The binder covers a largely helical face of the CdiI immunity protein domain-containing protein from Paenibacillus, where a patch of nonpolar and aromatic side chains is bordered by acidic ones. Every effect described here comes from comparing modelled interfaces, so structures and outcomes are computed, not measured.

Target sequence: MNDHIFVEMLIQYITDATPLEESLVRVIISHSSFIEMLKEDEEFVGHYPLEYWAQQVLDETVQRMRSALDALQKNN

Starting nanobody (VHH), numbered sequentially and not by an antibody scheme: EVQLVESGGGLVQAGGSLRLSCAASGSISNIVMTGWYRQAPGKQRVVVASISRYGRILYSNSVKGRFTISRDNAKNTVYLQMNSLKPEDTAVYYCWLSNLDFRSYWGQGTQVTVSS

A model of the two together, with the target as the first chain:
Amino acid sequence: MNDHIFVEMLIQYITDATPLEESLVRVIISHSSFIEMLKEDEEFVGHYPLEYWAQQVLDETVQRMRSALDALQKNN
Amino acid sequence: EVQLVESGGGLVQAGGSLRLSCAASGSISNIVMTGWYRQAPGKQRVVVASISRYGRILYSNSVKGRFTISRDNAKNTVYLQMNSLKPEDTAVYYCWLSNLDFRSYWGQGTQVTVSS
Repeated sequence: MNDHIFVEMLIQYITDATPLEESLVRVIISHSSFIEMLKEDEEFVGHYPLEYWAQQVLDETVQRMRSALDALQKNN
Repeated sequence: EVQLVESGGGLVQAGGSLRLSCAASGSISNIVMTGWYRQAPGKQRVVVASISRYGRILYSNSVKGRFTISRDNAKNTVYLQMNSLKPEDTAVYYCWLSNLDFRSYWGQGTQVTVSS
């Protein structure tokens, strides 16, 4: 229950704090390690503030993009 | 720097109502989201309701239909109308806001006690 509202809060925060469209933010979060951690240990997730998770999701997304670009260059 | 001042807590019988207020001051031009958390004795602080700067509202399932969050932009004040109160709503209620600087700001908290 509380995790659902926190997920929506995180979506709203990132959408409002970045130039990313909400639909893209929802996709990013749905594939994030944040979502997996929320399922595995809800109490742990709740220990950290919204901004902590926003930063983690954004950092993870950047790293995944870098890894994907590196893989493409190696397989050309 | 942001200052948050809560008011409106107290002791109320089950089924009763309270209205909490939170006035924000200071560097408030960059607010993204504001709302209310609560912390019951021995429990983790959890979100109750939020309102974004664009007016999007969220409620926890435990309060949906009973609590109403609203905002008066002219007074930089957010409200929580709490109806049909239950003993399980007993907690310290914290006003909270988040802005574009990736920081959370918290009020000192106001006690709400609901007697059975």

At the start, binder M33 in CDR1 rests against target M9, Q12 and Y13. CDR2 runs from target I5 to the acidic D16 and E22, while CDR3 lies over target Y13, L50 and E51. The framework contributes too, with binder V47 against target I5 and M9. Each candidate is made from, and compared with, the best design so far, called the reference.

The first candidate, M33->A, is predicted to bind far worse. The methionine spans target M9, Q12 and Y13, and the alanine variant cannot be placed reliably on the target. A methyl group probably leaves empty the space that the long, flexible side chain fills.

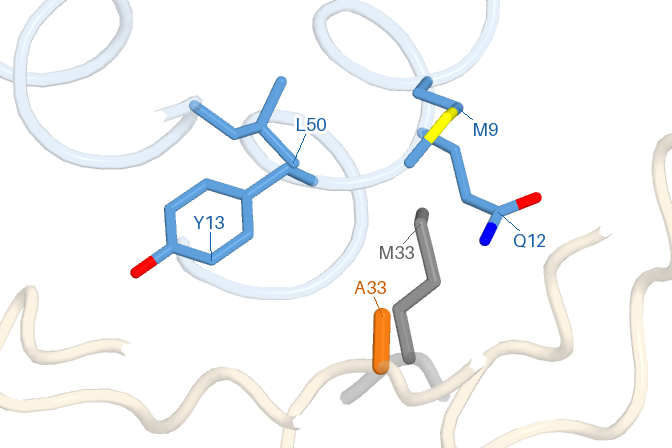
M33->A beside target M9, Q12, Y13 and L50, with the old side chain in gray, the new one in orange and target residues in blue. These views use one predicted model apiece and draw its polar contacts as dashes; the text follows the consensus of the predictions, so the two can differ.

With Y54->R in CDR2, the nanobody is predicted to bind better. Tyrosine only leans on target D16, whereas arginine keeps that contact and adds a salt bridge, a likely source of the gain at this acidic edge. This candidate becomes the reference.

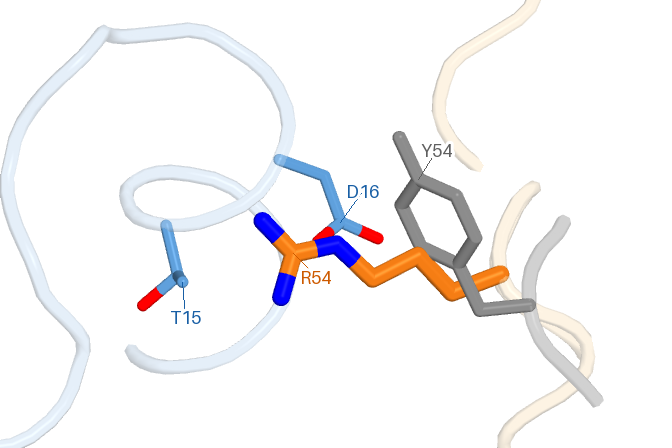
Y54->R beside target T15 and D16.

S52->E + R103->F is predicted to bind worse. In CDR2, a serine hydrogen bond to target D16 gives way to two negative charges close together. Binder R54 also loses its packing against that aspartate, and binder S98 its hydrogen bond to target Y13. CDR3 position 103 only grazes target E51 with either residue, so repulsion at 52 is the likelier cause, though the changes are not tested apart.

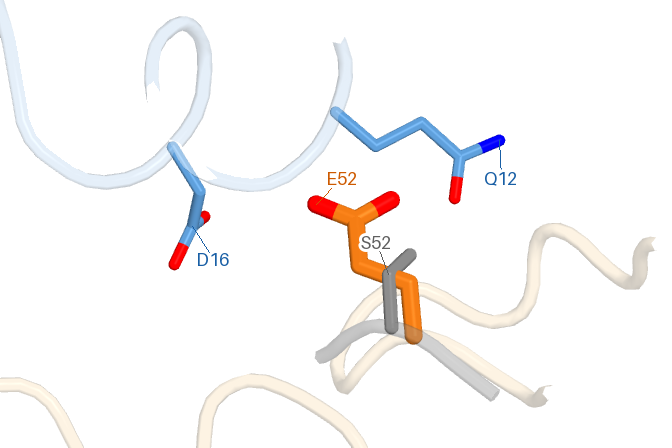
S52->E with target Q12 and D16.

The CDR3 change S104->D gives a candidate predicted to bind far worse. Serine hydrogen-bonds to target E51 through both backbone and side chain. The variant has no dependable pose, but a carboxylate placed next to that glutamate would be expected to repel it.

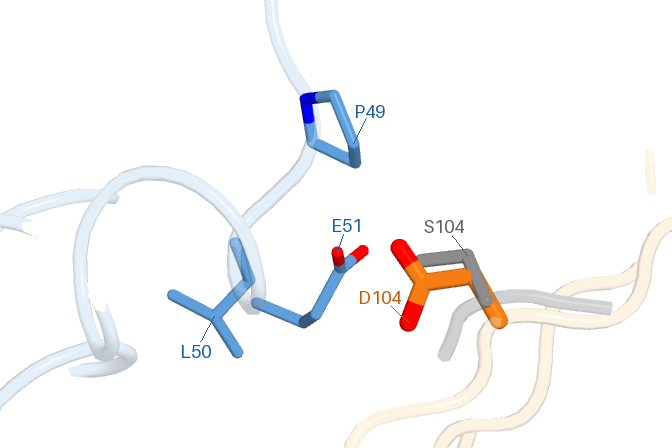
S104->D near target P49, L50 and E51.

Next, R56->K + S104->V is predicted to bind worse. Lysine still lies against target Q12 but lacks the salt bridges that arginine makes to target D16 and E22, suggesting that reach and shape matter as well as charge. Valine touches target E51 without either of the serine's hydrogen bonds. Binder Q44, L58 and S98 also lose contacts, and neither change can be singled out.

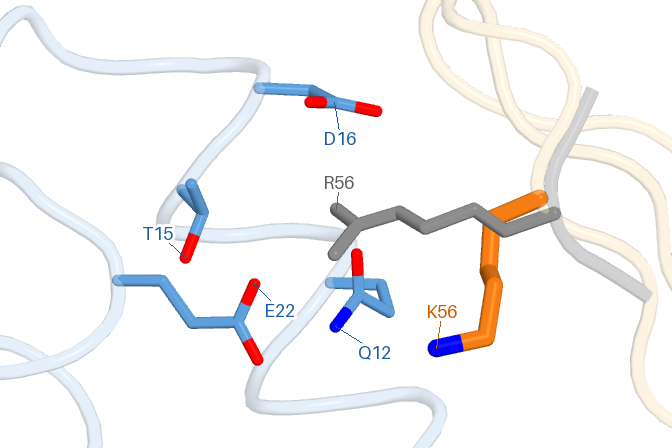
R56->K among target Q12, T15, D16 and E22.

A candidate carrying F102->H is predicted to bind worse. This CDR3 phenylalanine sits against target Y13, E51, A54 and L58, while histidine only brushes target Y13, E51 and Q55. The smaller, more polar ring appears to fill this largely nonpolar site poorly.

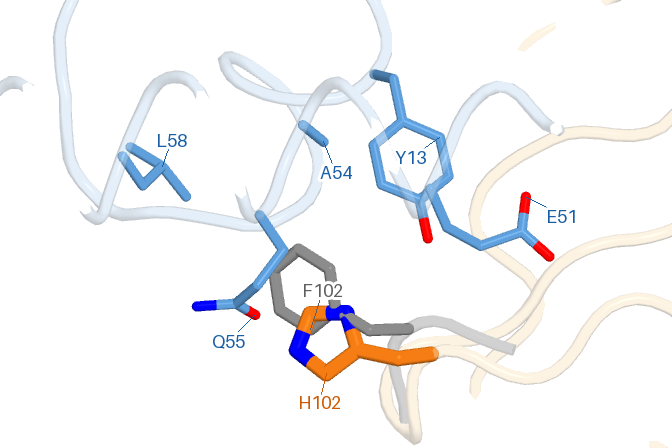
F102->H with target Y13, E51, A54, Q55 and L58.

Y59->F + S98->K is predicted to bind far worse, and no trustworthy pose emerges. In the reference, binder Y59 in CDR2 hardly reaches target I5, whereas binder S98 in CDR3 contacts and hydrogen-bonds to target Y13. A long, charged lysine may fit badly at 98, although the pairing leaves this unproven.

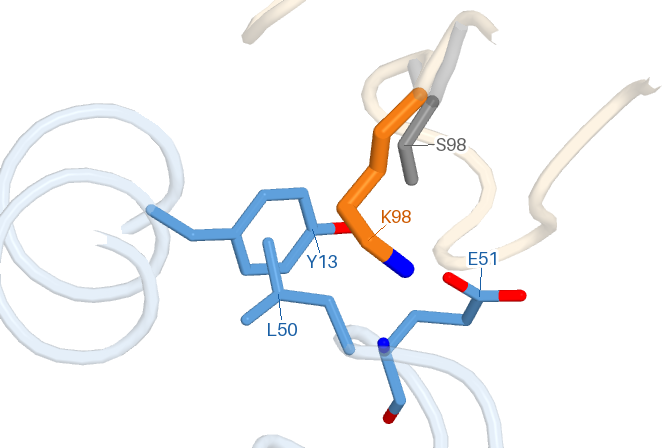
S98->K laid onto the earlier design's pose, with target Y13, L50 and E51.

Combining R53->L + F102->I yields a design predicted to bind worse. In CDR2, leucine cannot make the arginine's hydrogen bond to the backbone of target D16. Isoleucine at 102 keeps contact with target E51 but not with target Y13, A54 or L58. Either loss could account for the result.

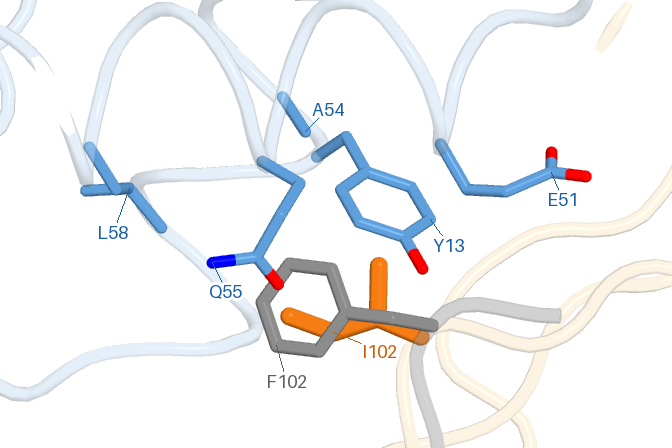
F102->I with target Y13, E51, A54, Q55 and L58.

The CDR3 pair F102->L + S104->Q is predicted to bind worse. It replaces both the ring that lies against target Y13, A54 and L58 and the serine that bonds to target E51. The variant's placement is uncertain, so a poorer fit of the smaller leucine or longer glutamine is only an inference.

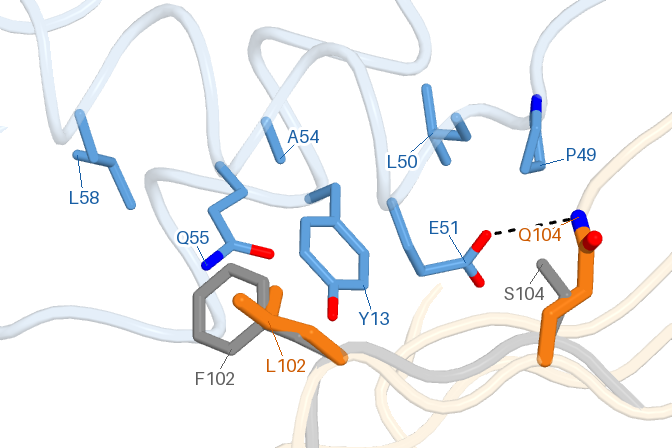
F102->L + S104->Q with target Y13, P49, L50, E51, A54, Q55 and L58.

With I57->T + D101->L, the design is predicted to bind better. Neither position, in CDR2 and CDR3 respectively, makes lasting contact with the target before or after, so the contacts do not explain the gain. Both changes join R54 in the new reference.

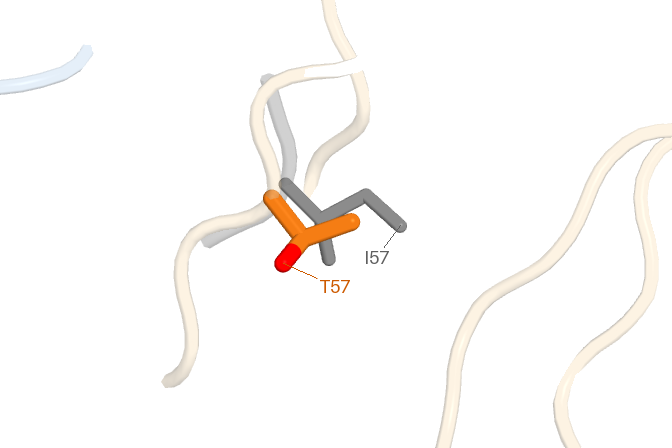
I57->T, with no target residue close enough to be drawn.

S52->T + R54->G is predicted to bind worse. Threonine gains packing against target Q12, but glycine gives up the packing and salt bridge with target D16. Elsewhere, binder Q44 and F102 gain hydrogen bonds, binder L58 leaves target Q12, and binder R56 nears the like-charged target R26. The missing salt bridge is a plausible cause, given the earlier benefit of arginine at 54.

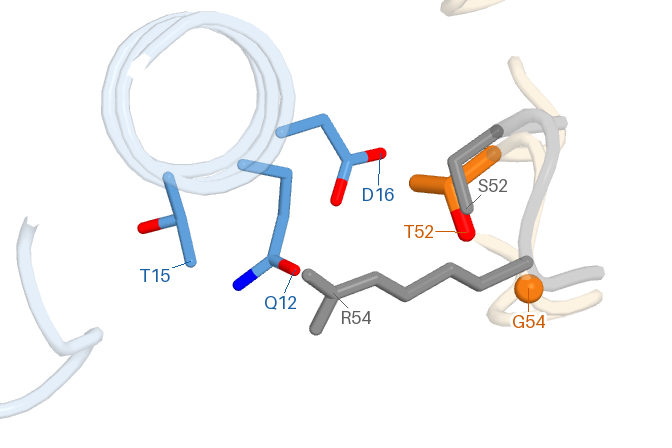
S52->T + R54->G beside target Q12, T15 and D16.

The candidate R54->K + F102->K is predicted to bind worse. Lysine at 54 preserves the salt bridge to target D16, though not the packing. Lysine at 102 touches target E51 and hydrogen-bonds to target Q55 but abandons target Y13, A54 and L58. Target E51 also gains a hydrogen bond from binder S98 and loses one from the backbone of binder S104. The new polar contacts apparently do not repay the lost packing.

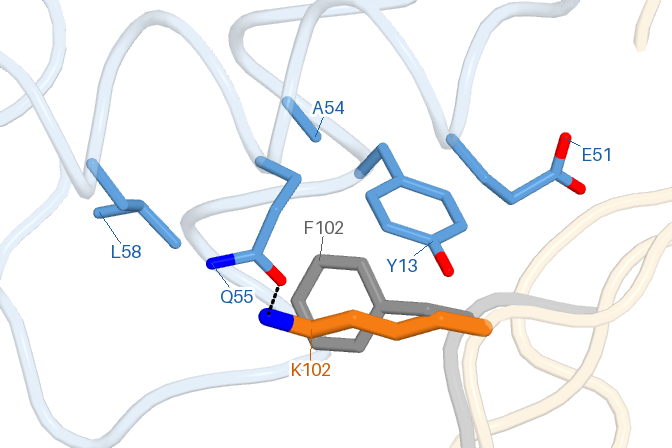
F102->K with target Y13, E51, A54, Q55 and L58.

S98->G is predicted to bind about as well as the reference, which is retained. The hydrogen bond to target Y13 disappears, as does the backbone bond from binder S104 to target E51, while binder V32 and F102 gain contact with target A17. Either the serine contributes little or the new packing offsets its loss.

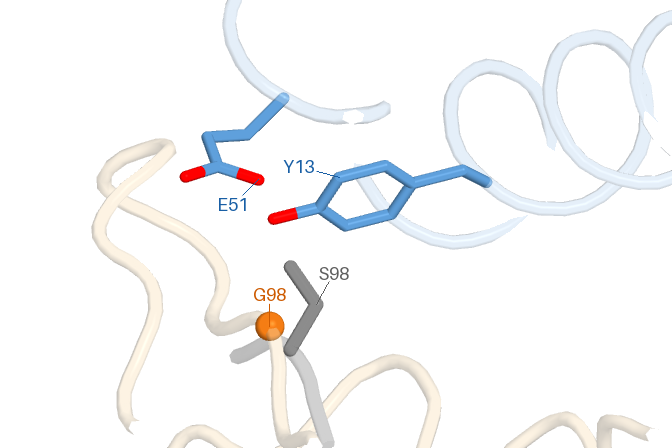
S98->G beside target Y13 and E51.

With R56->Y + Y59->W in CDR2, the nanobody is predicted to bind worse. Neutral tyrosine loses the salt bridge to target E22 and most of the contact with target Q12, and tryptophan still only skims target I5. Binder L58 also leaves target Q12, while binder Q44 gains a hydrogen bond to the backbone of target G46. The contacts point to the lost arginine without isolating it.

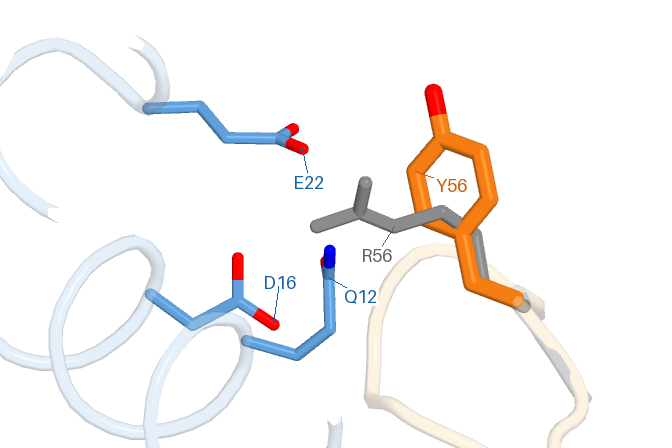
R56->Y with target Q12, D16 and E22.

L58->Q, in the binder's CDR2, is predicted to bind worse. Glutamine keeps the leucine's contacts with target I5, E8 and Q12 but loses target M9. It may be that a sizeable polar group sits against this partly nonpolar surface without a hydrogen bond in return.

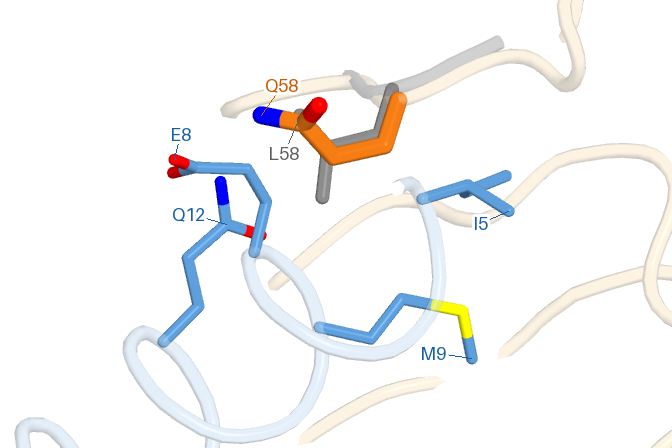
L58->Q against target I5, E8, M9 and Q12.

The change S98->I produces a candidate predicted to bind far better. Isoleucine trades the serine's hydrogen bond to target Y13 for packing against both target Y13 and E51, and the backbone of binder F102 gains a hydrogen bond to that tyrosine. A branched nonpolar side chain probably fills space that serine and glycine leave open. The gain comes even though binder R54 loses packing on target D16, binder S104 loses its backbone bond to target E51, and binder R56 approaches target R26. This candidate becomes the reference.

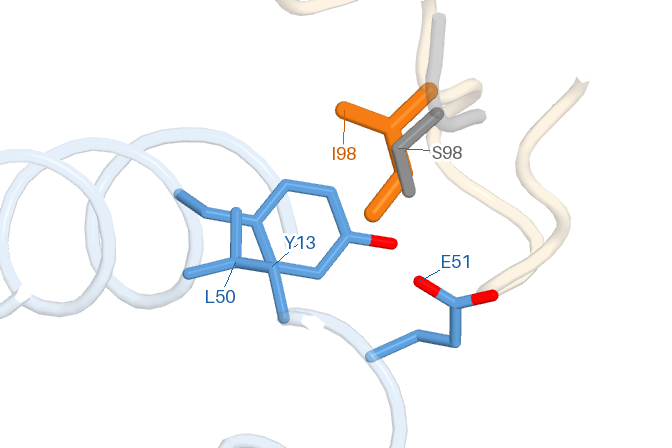
S98->I with target Y13, L50 and E51.

L58->S is predicted to bind about equally well, and is not carried forward. Serine keeps contact with target I5, gives up packing on target E8, M9 and Q12, and forms a hydrogen bond to target Q12. That bond, which glutamine does not make, may compensate, so losing target M9 is not always costly here.

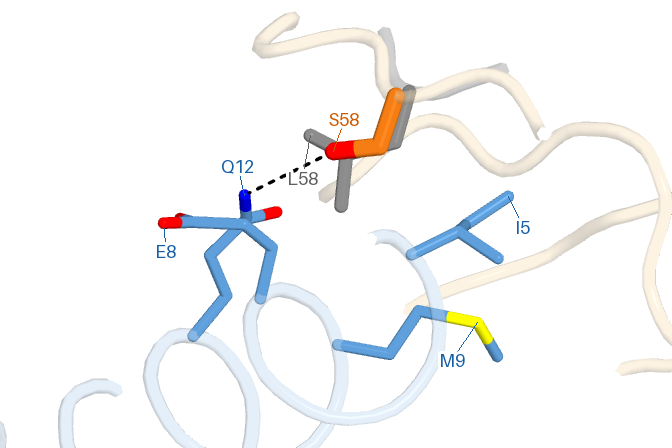
L58->S against target I5, E8, M9 and Q12.

The best design overall carries Y54->R + I57->T + S98->I + D101->L. It is predicted to bind far better than the start, and its interface is modelled with confidence.

Final sequence: EVQLVESGGGLVQAGGSLRLSCAASGSISNIVMTGWYRQAPGKQRVVVASISRRGRTLYSNSVKGRFTISRDNAKNTVYLQMNSLKPEDTAVYYCWLINLLFRSYWGQGTQVTVSS

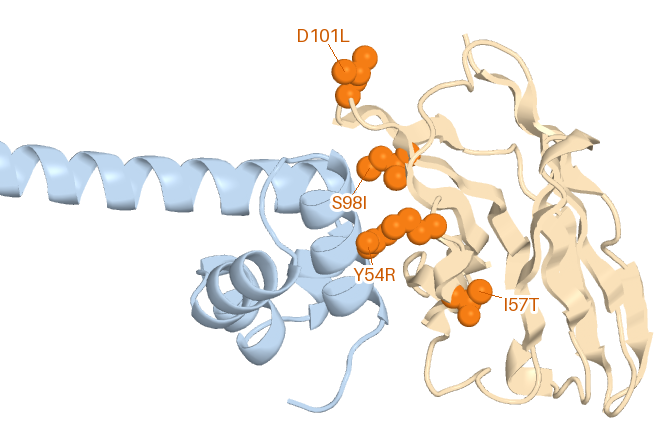
The whole final complex, with the target in pale blue, the binder in pale orange and the side chains that differ from the start as orange spheres.

The predictions favor a binder that covers the surface around target M9 and Y13 with substantial nonpolar side chains: methionine at 33, isoleucine at 98 and phenylalanine at 102, alongside the untested binder V47 and W96. At the acidic border, they favor arginine at 54 for target D16, arginine at 56 for target E22, and a small hydrogen-bonding serine at 104 for target E51. Binder position 58 accepts leucine or serine better than glutamine, and binder T57 and L101 are favored as a pair for reasons the contacts do not reveal. The predictions argue against acidic side chains facing target D16 or E51, against shrinking binder M33 or replacing binder F102, and, less certainly, against lysine at 98.